# Side-chain substitutions in a minibinder against a PUA domain-containing protein

The target was a PUA domain-containing protein from Nanoarchaeota.

Target sequence: MKSLDKKSRKNLIEILKNNYKIECEKLKNENIFLDEENNIYIYNNIPIAFIKDNKIYPTIFLINECETNMNYIKVNIGAKEKILNGADVFRPGIIEFSDFKKDEIILIISEDDKLLAIGRALYDSNDAIKMEKGKIIENIHYYGDKITKYYLNKIKN

Starting binder sequence: MSEEERRRQREYAAQLKALVDAEEVNVEGELSVAEEAYSVAKDPTLKNLVYIFYNIAIDPPNEKTRDNLEDVVEAIEAYLR

Co-folded model of the target and the binder:
Amino acid sequence: MKSLDKKSRKNLIEILKNNYKIECEKLKNENIFLDEENNIYIYNNIPIAFIKDNKIYPTIFLINECETNMNYIKVNIGAKEKILNGADVFRPGIIEFSDFKKDEIILIISEDDKLLAIGRALYDSNDAIKMEKGKIIENIHYYGDKITKYYLNKIKN
Amino acid sequence: MSEEERRRQREYAAQLKALVDAEEVNVEGELSVAEEAYSVAKDPTLKNLVYIFYNIAIDPPNEKTRDNLEDVVEAIEAYLR
Repeated sequence: MKSLDKKSRKNLIEILKNNYKIECEKLKNENIFLDEENNIYIYNNIPIAFIKDNKIYPTIFLINECETNMNYIKVNIGAKEKILNGADVFRPGIIEFSDFKKDEIILIISEDDKLLAIGRALYDSNDAIKMEKGKIIENIHYYGDKITKYYLNKIKN
Repeated sequence: MSEEERRRQREYAAQLKALVDAEEVNVEGELSVAEEAYSVAKDPTLKNLVYIFYNIAIDPPNEKTRDNLEDVVEAIEAYLR
């Protein structure tokens, strides 16, 4: 694990703010580490971001700790179990759309307002709402996934 | 985390451990205790851990989900130590 220098920490914070609308004052003056083997950024033993396909993504654990204004979809209760097992989100499962663009990273929220996952939009929301079928959101990171298990292991050890 | 929060959350963790270790699975009990622990938790790490517990416990019980819940309780206990 490697501690980020000031420039790298500032760049990460700027990415989280500018690309994901996540504002976290607590990160500004604190050490952030990069686990280069697993491509995970860590703050206070919490995985806060990860690298996939040369892009930085926030974790759902960071989202729960910080102010965010990310776009979202809301899914029916029937879709919840599948999403928490890594399934992509299909049109019939979506009951509400915020206003988002293709390729935007958005929150996947259950009908009872619980954060389940983050995903990548495959269509603009305005186009997706008109569809009757098909995959709308690619599931990127969800509660119970490999990053979750990484987190539990860091706490236990 | 305050000493009061830590003490209170240790009590919830003991309840979760007892439920997870029990011979008969009580999903409703697990969800009820986790919801209460979450609602009163102020520490961000602890809130995340309890929320992980809840999201695994809501799935139908099987060998994998039960092993995962054991792991989460162990993490909660370690964090509260």

All structures and binding changes described here were computed rather than measured, and reflect how a predictive model judged each variant's interface.

## 1. D59G

The mutation D59G removed an acidic side chain from a binder loop, where it had only grazed the target's E81 and N85. The variant was predicted to bind better than the starting design and became the incumbent.

G59 made only marginal contact with target L84, and binder Y54 lost its contact with target K114, so added packing did not explain the gain. Glycine may have eased the loop's conformation, or relieved repulsion from the acidic E81.

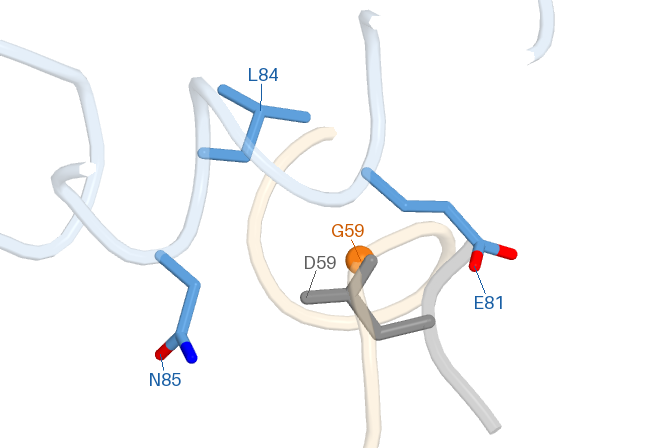
D59G is shown with the old side chain in gray, the new residue in orange, and target E81, L84 and N85 in blue. The close-ups each come from a single predicted structure, whose polar contacts are dashed; the text follows the consensus of the predictions, so the two can differ.

## 2. Y79I

In the binder's helix 4, Y79 rested against target I155. Exchanging it for isoleucine gave a variant that was predicted to bind worse, and the incumbent stood.

I79 scarcely reached I155, although binder Y54 regained target K114. The shorter, branched side chain probably could not span a gap that the aromatic ring had bridged.

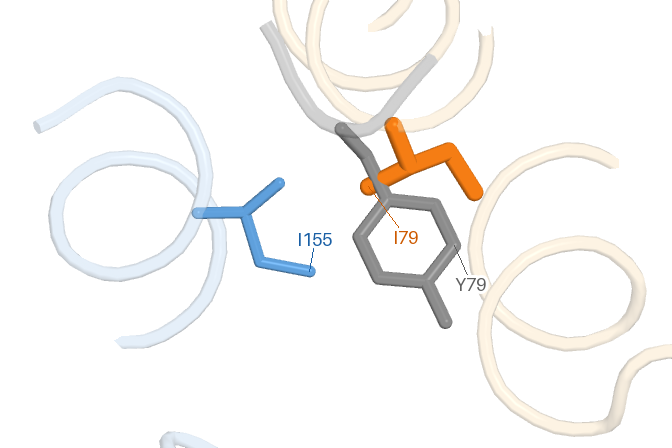
Y79I is shown beside target I155.

## 3. Y51F

Binder Y51, in helix 3, lay against target K114 and Y143 and formed a hydrogen bond to the backbone of target L115. Y51F removed its hydroxyl group. Predicted binding worsened, so tyrosine was kept.

Phenylalanine preserved the ring contacts but not the hydrogen bond, and a new contact between binder I56 and target G144 did not compensate. The hydroxyl therefore seemed useful in this incumbent.

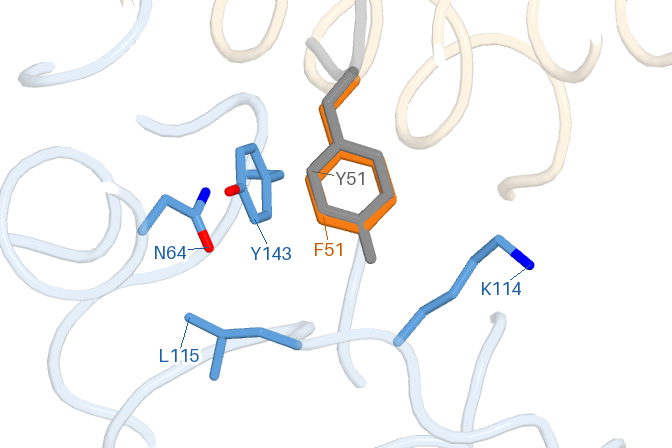
Y51F is shown with target N64, K114, L115 and Y143.

## 4. I52V

I52V shortened a helix 3 side chain that nestled among the target's F61, Y143, T148, Y151 and L152. This variant was predicted to bind worse and was set aside.

Valine retained only Y143 and T148, and binder N48 also parted from target F61. Losing a methylene group likely left this largely hydrophobic pocket underfilled.

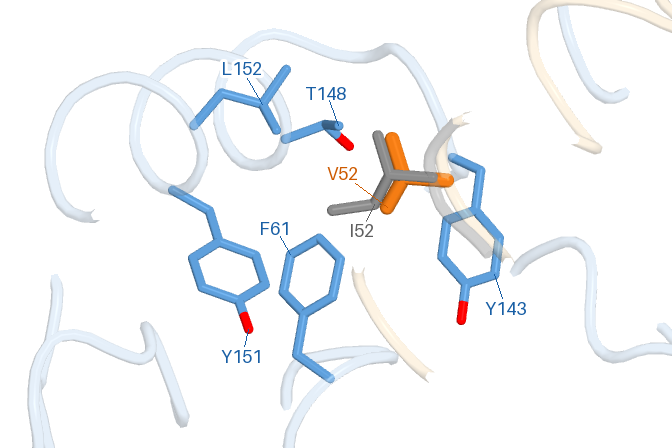
I52V is shown among target F61, Y143, T148, Y151 and L152.

## 5. P60V

The binder's loop residue P60, which touched target E81 and N85, was changed to valine. Predicted binding was essentially unchanged, and the incumbent kept its proline.

V60 still met E81 but not N85. Elsewhere, binder P44 and N48 lost target E65 and F61, respectively, and binder K64 approached the like charge of target K149. These shifts did not explain the neutral result, which suggested that the proline ring was not essential.

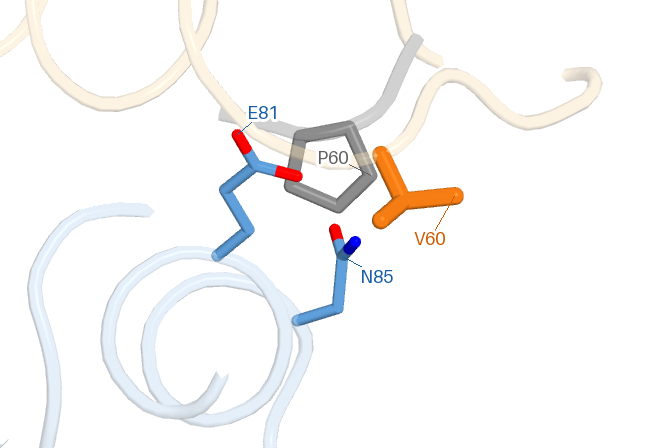
P60V is shown next to target E81 and N85.

## 6. Y51W

Y51W placed a larger ring in helix 3, where tyrosine contacted target K114 and Y143 and hydrogen-bonded to the L115 backbone. The variant was predicted to bind worse than the incumbent and was dropped.

Like phenylalanine, tryptophan kept the packing and lost the hydrogen bond. Its indole can donate such a bond, but presumably not from the position that the tyrosine hydroxyl had occupied.

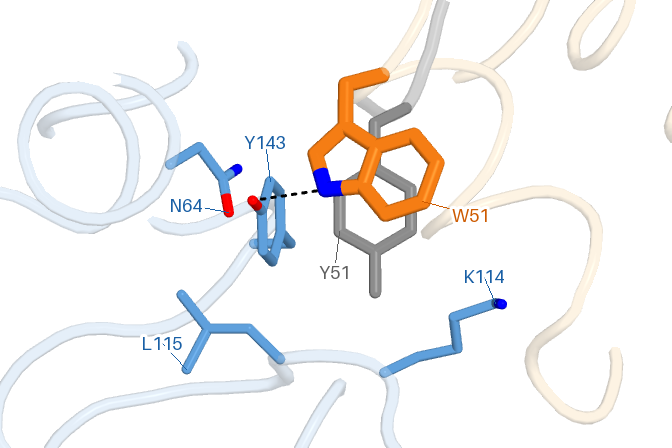
Y51W is shown with target N64, K114, L115 and Y143.

## 7. V72I

Binder V72, in helix 4, leaned on target L152, and V72I enlarged it by a methylene group. The prediction was for worse binding, so valine stayed.

Isoleucine touched the same leucine, and the contacts offered no explanation. One possibility was that valine already filled the available space between the helices.

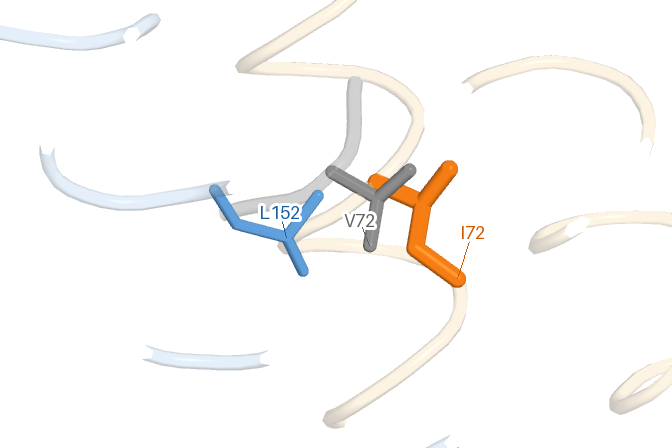
V72I is shown against target L152.

## 8. N48R

In helix 3, binder N48 touched target F61 and Y151 and hydrogen-bonded to target N64. N48R substituted a longer, positively charged side chain. The variant was predicted to bind far better and became the incumbent, carrying D59G with it.

R48 formed a salt bridge with target E65, lay against I46 and Y151, and hydrogen-bonded to Y151. Arginine probably suited the site because its long stem could cover nonpolar surface while its tip reached the carboxylate.

The rest of the interface also adjusted. Binder Y54, I56 and I58 gained contacts with target K114, G144 and L84, respectively. Binder P44 left E65, and binder Y51 lost both its K114 contact and its bond to the target's L115 backbone, which was evidently dispensable in this arrangement.

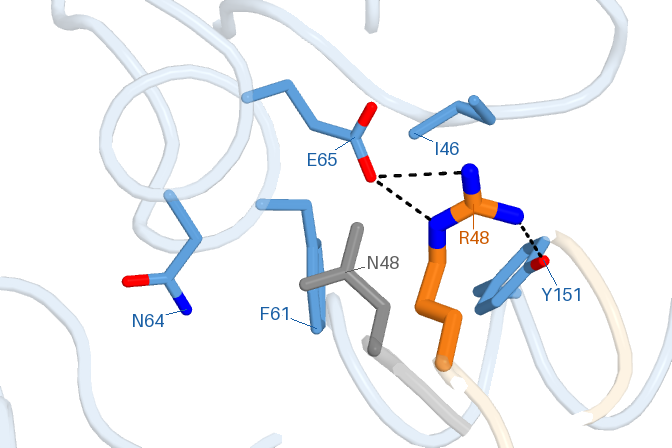
N48R is shown with target I46, F61, N64, E65 and Y151.

## 9. K64H

K64, in the binder's helix 4, made a hydrogen bond to target Y142. With histidine in its place, the variant was predicted to bind far worse, and lysine was retained.

H64 found no stable partner on the target. Binder Y54 lost target K114, and binder I58 and P60 both withdrew from target L84, although I52 gained target T148. Histidine was probably too short to reach Y142, and losing that link may have loosened the nearby loop.

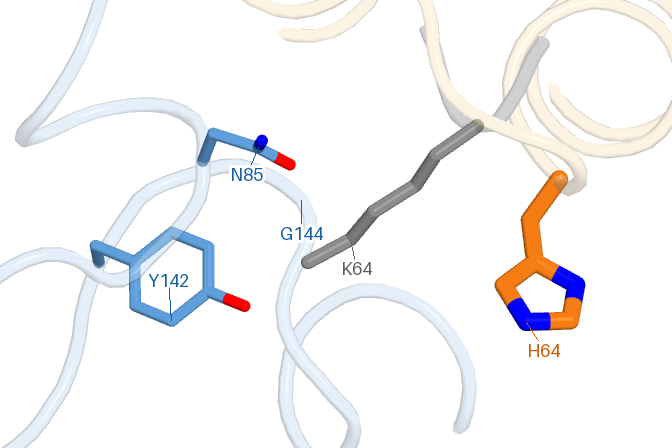
K64H is shown near target N85, Y142 and G144.

## 10. R48Y

R48Y put an aromatic ring in place of the helix 3 arginine that paired with target E65 and contacted I46 and Y151. Binding was predicted to be far worse, leaving the incumbent in place.

The variant could not be placed reliably on the target, so its contacts could not be interpreted. Tyrosine, like the original asparagine, lacked a positive charge, consistent with an important role for the salt bridge.

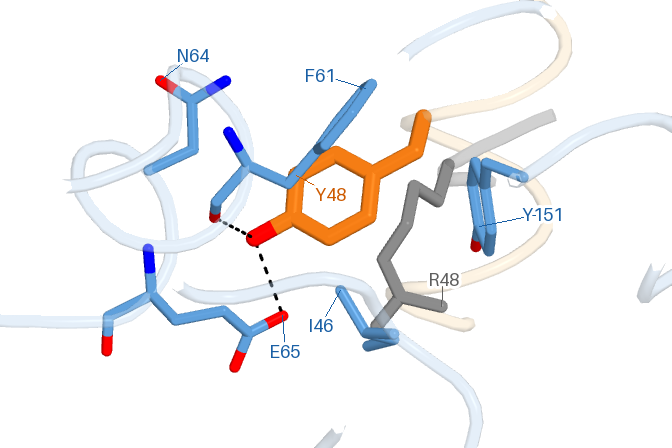
R48Y is shown with target I46, F61, N64, E65 and Y151.

## 11. I52W

In the incumbent, I52 of helix 3 sat against the target's aromatic F61, Y143 and Y151. Its mutation to tryptophan gave a variant predicted to bind far worse, which was not carried forward.

W52 reached target T148 and L152 but lost Y151. Binder R48 and Y51 gained target F61 and K114, and the G59 backbone bonded to target K80. Meanwhile, binder N55, I56 and I58 separated from target Y143, G144 and K80, respectively. The bulky indole may have levered the end of helix 3 out of position.

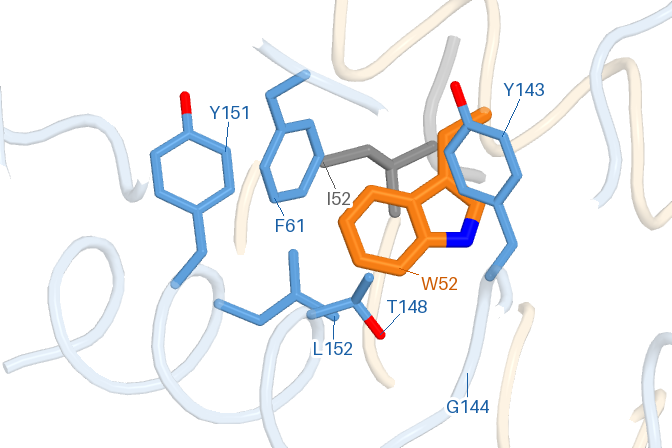
I52W is shown among target F61, Y143, G144, T148, Y151 and L152.

## 12. G59A

G59A added a methyl group to the binder's loop glycine, which only brushed target E81 and L84. The variant was predicted to bind worse, and glycine remained.

A59 settled against L84, but binder I58 and P60 lost that leucine, and Y54 lost target K114. Gains at binder R48, Y51 and I52, including the restored bond to target L115, did not compensate. Since both neutral alanine and acidic aspartate trailed glycine, small size or backbone freedom seemed a better explanation than charge alone.

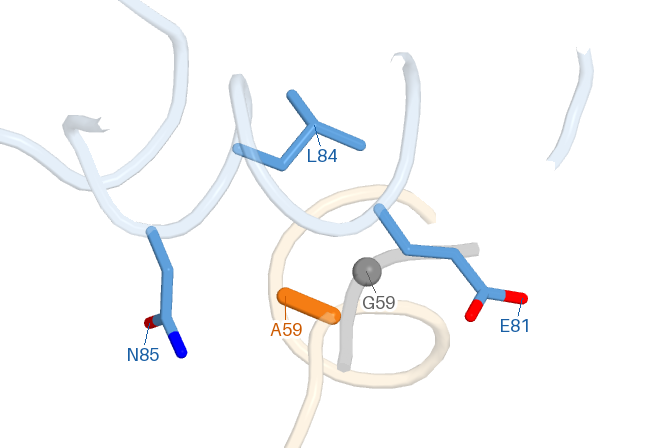
G59A is shown beside target E81, L84 and N85.

## 13. A75R

The small A75 of the binder's helix 4 was tucked against target L152, I155 and K156. A75R introduced a long, basic side chain there. This variant was predicted to bind far worse and was discarded.

No dependable model of the complex emerged. Arginine may have been too large for the close approach of the helices, and its charge may have been repelled by K156.

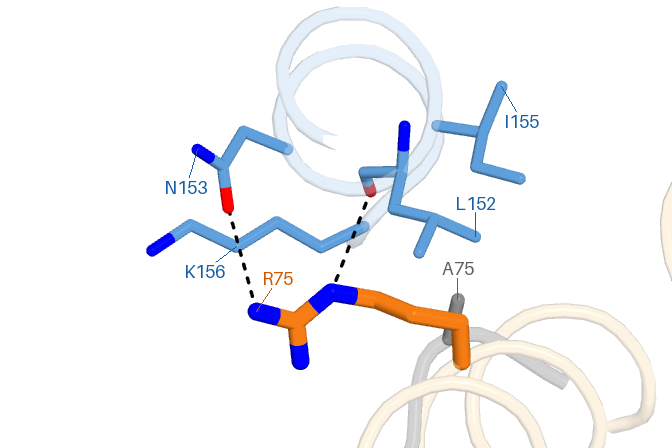
A75R is shown with target L152, N153, I155 and K156.

## 14. L49A

Binder L49, which extended from helix 3 to target I155, was trimmed to alanine. Far worse binding was predicted, so the incumbent kept leucine.

A49 hardly reached I155. Binder I52 gained target L152, but in the loop P60 lost target L84 and N62 lost its hydrogen bond to target N85. Leucine's bulk probably both covered I155 and helped to set the binder's orientation.

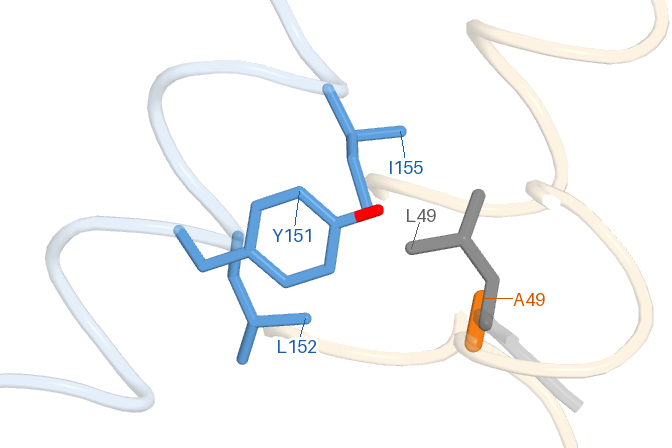
L49A is shown near target Y151, L152 and I155.

## 15. N55M

N55M replaced a polar helix 3 residue, in contact with target Y143, with a longer, nonpolar one. The variant was predicted to bind better and became the incumbent, retaining D59G and N48R.

M55 kept Y143 and extended to target K114 and L116, with no contact changes elsewhere. Flexible methionine likely fitted the hydrophobic surface offered by the ring, the leucine and the lysine's aliphatic stem better than a short amide had.

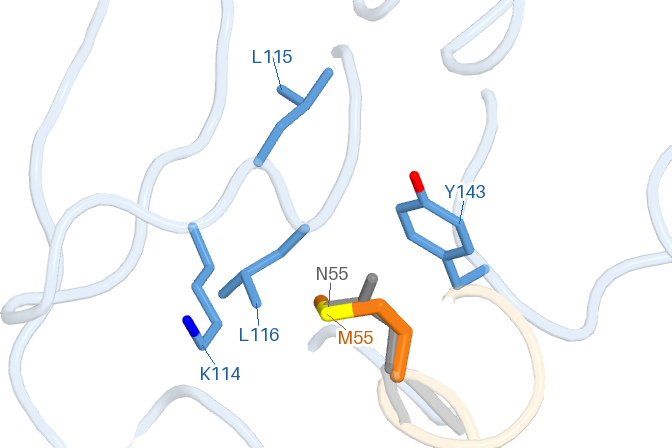
N55M is shown with target K114, L115, L116 and Y143.

## 16. I52W

I52W was made in the incumbent carrying M55, where the helix 3 isoleucine still touched target F61, Y143 and Y151. The variant was predicted to bind far worse, and isoleucine was kept.

Tryptophan again traded Y151 for target T148 and L152, while binder R48 and Y51 gained target F61 and K114. Binder I56 lost target G144, and I58 lost target K80 and L84. Taken with I52V, this suggested a pocket with a narrow size preference, which valine underfilled and tryptophan crowded.

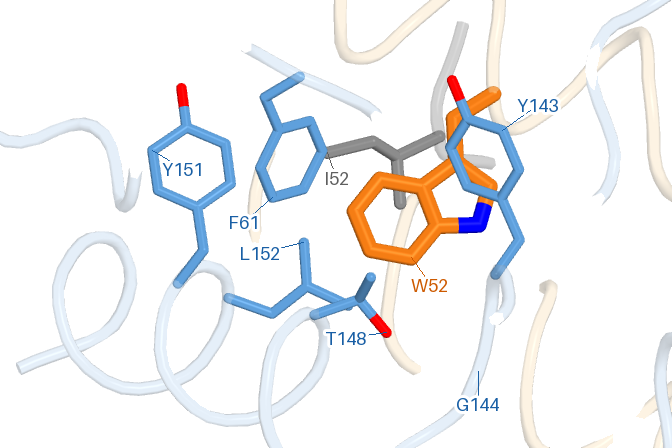
I52W is shown with target F61, Y143, G144, T148, Y151 and L152.

## The best design and what the predictions favored

The best design was variant 15, which combined D59G, N48R and N55M and was predicted to bind far better than the start, with a confidently modelled interface.

Final binder sequence: MSEEERRRQREYAAQLKALVDAEEVNVEGELSVAEEAYSVAKDPTLKRLVYIFYMIAIGPPNEKTRDNLEDVVEAIEAYLR

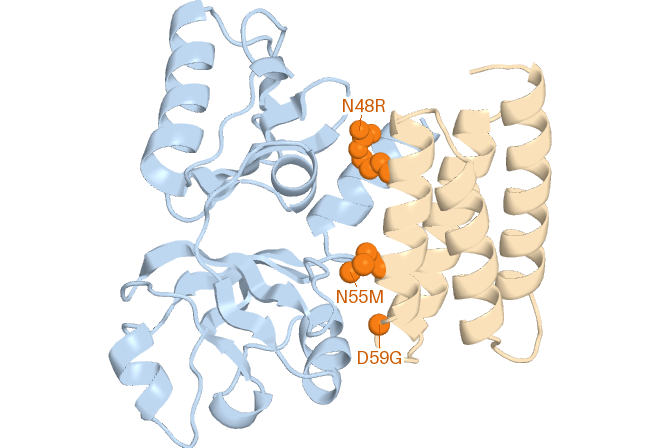
The whole final complex is shown with the target in pale blue, the binder in pale orange, and side chains that differ from the start as orange spheres.

Helix 3 of the binder carried much of the interface. The predictions favored arginine at position 48, within reach of target E65 and Y151, and hydrophobic side chains of matched size nearby: leucine at 49 against target I155, isoleucine at 52 in the aromatic pocket, and methionine at 55 across target K114, L116 and Y143. Tyrosine was preferred at 51, although it was compared only before N48R altered its contacts.

In the binder's loop, the predictions favored glycine at 59 and tolerated valine in place of P60. In helix 4, they favored lysine at 64 to reach target Y142, compact valine and alanine at 72 and 75 against target L152, and tyrosine over isoleucine at 79. Binder D71 and E74 formed salt bridges with target K156 but were never varied.

The changes to avoid, by these predictions, were added bulk at binder positions 52, 59, 72 and 75, shorter side chains at 49, 52, 64 and 79, and loss of the arginine at 48.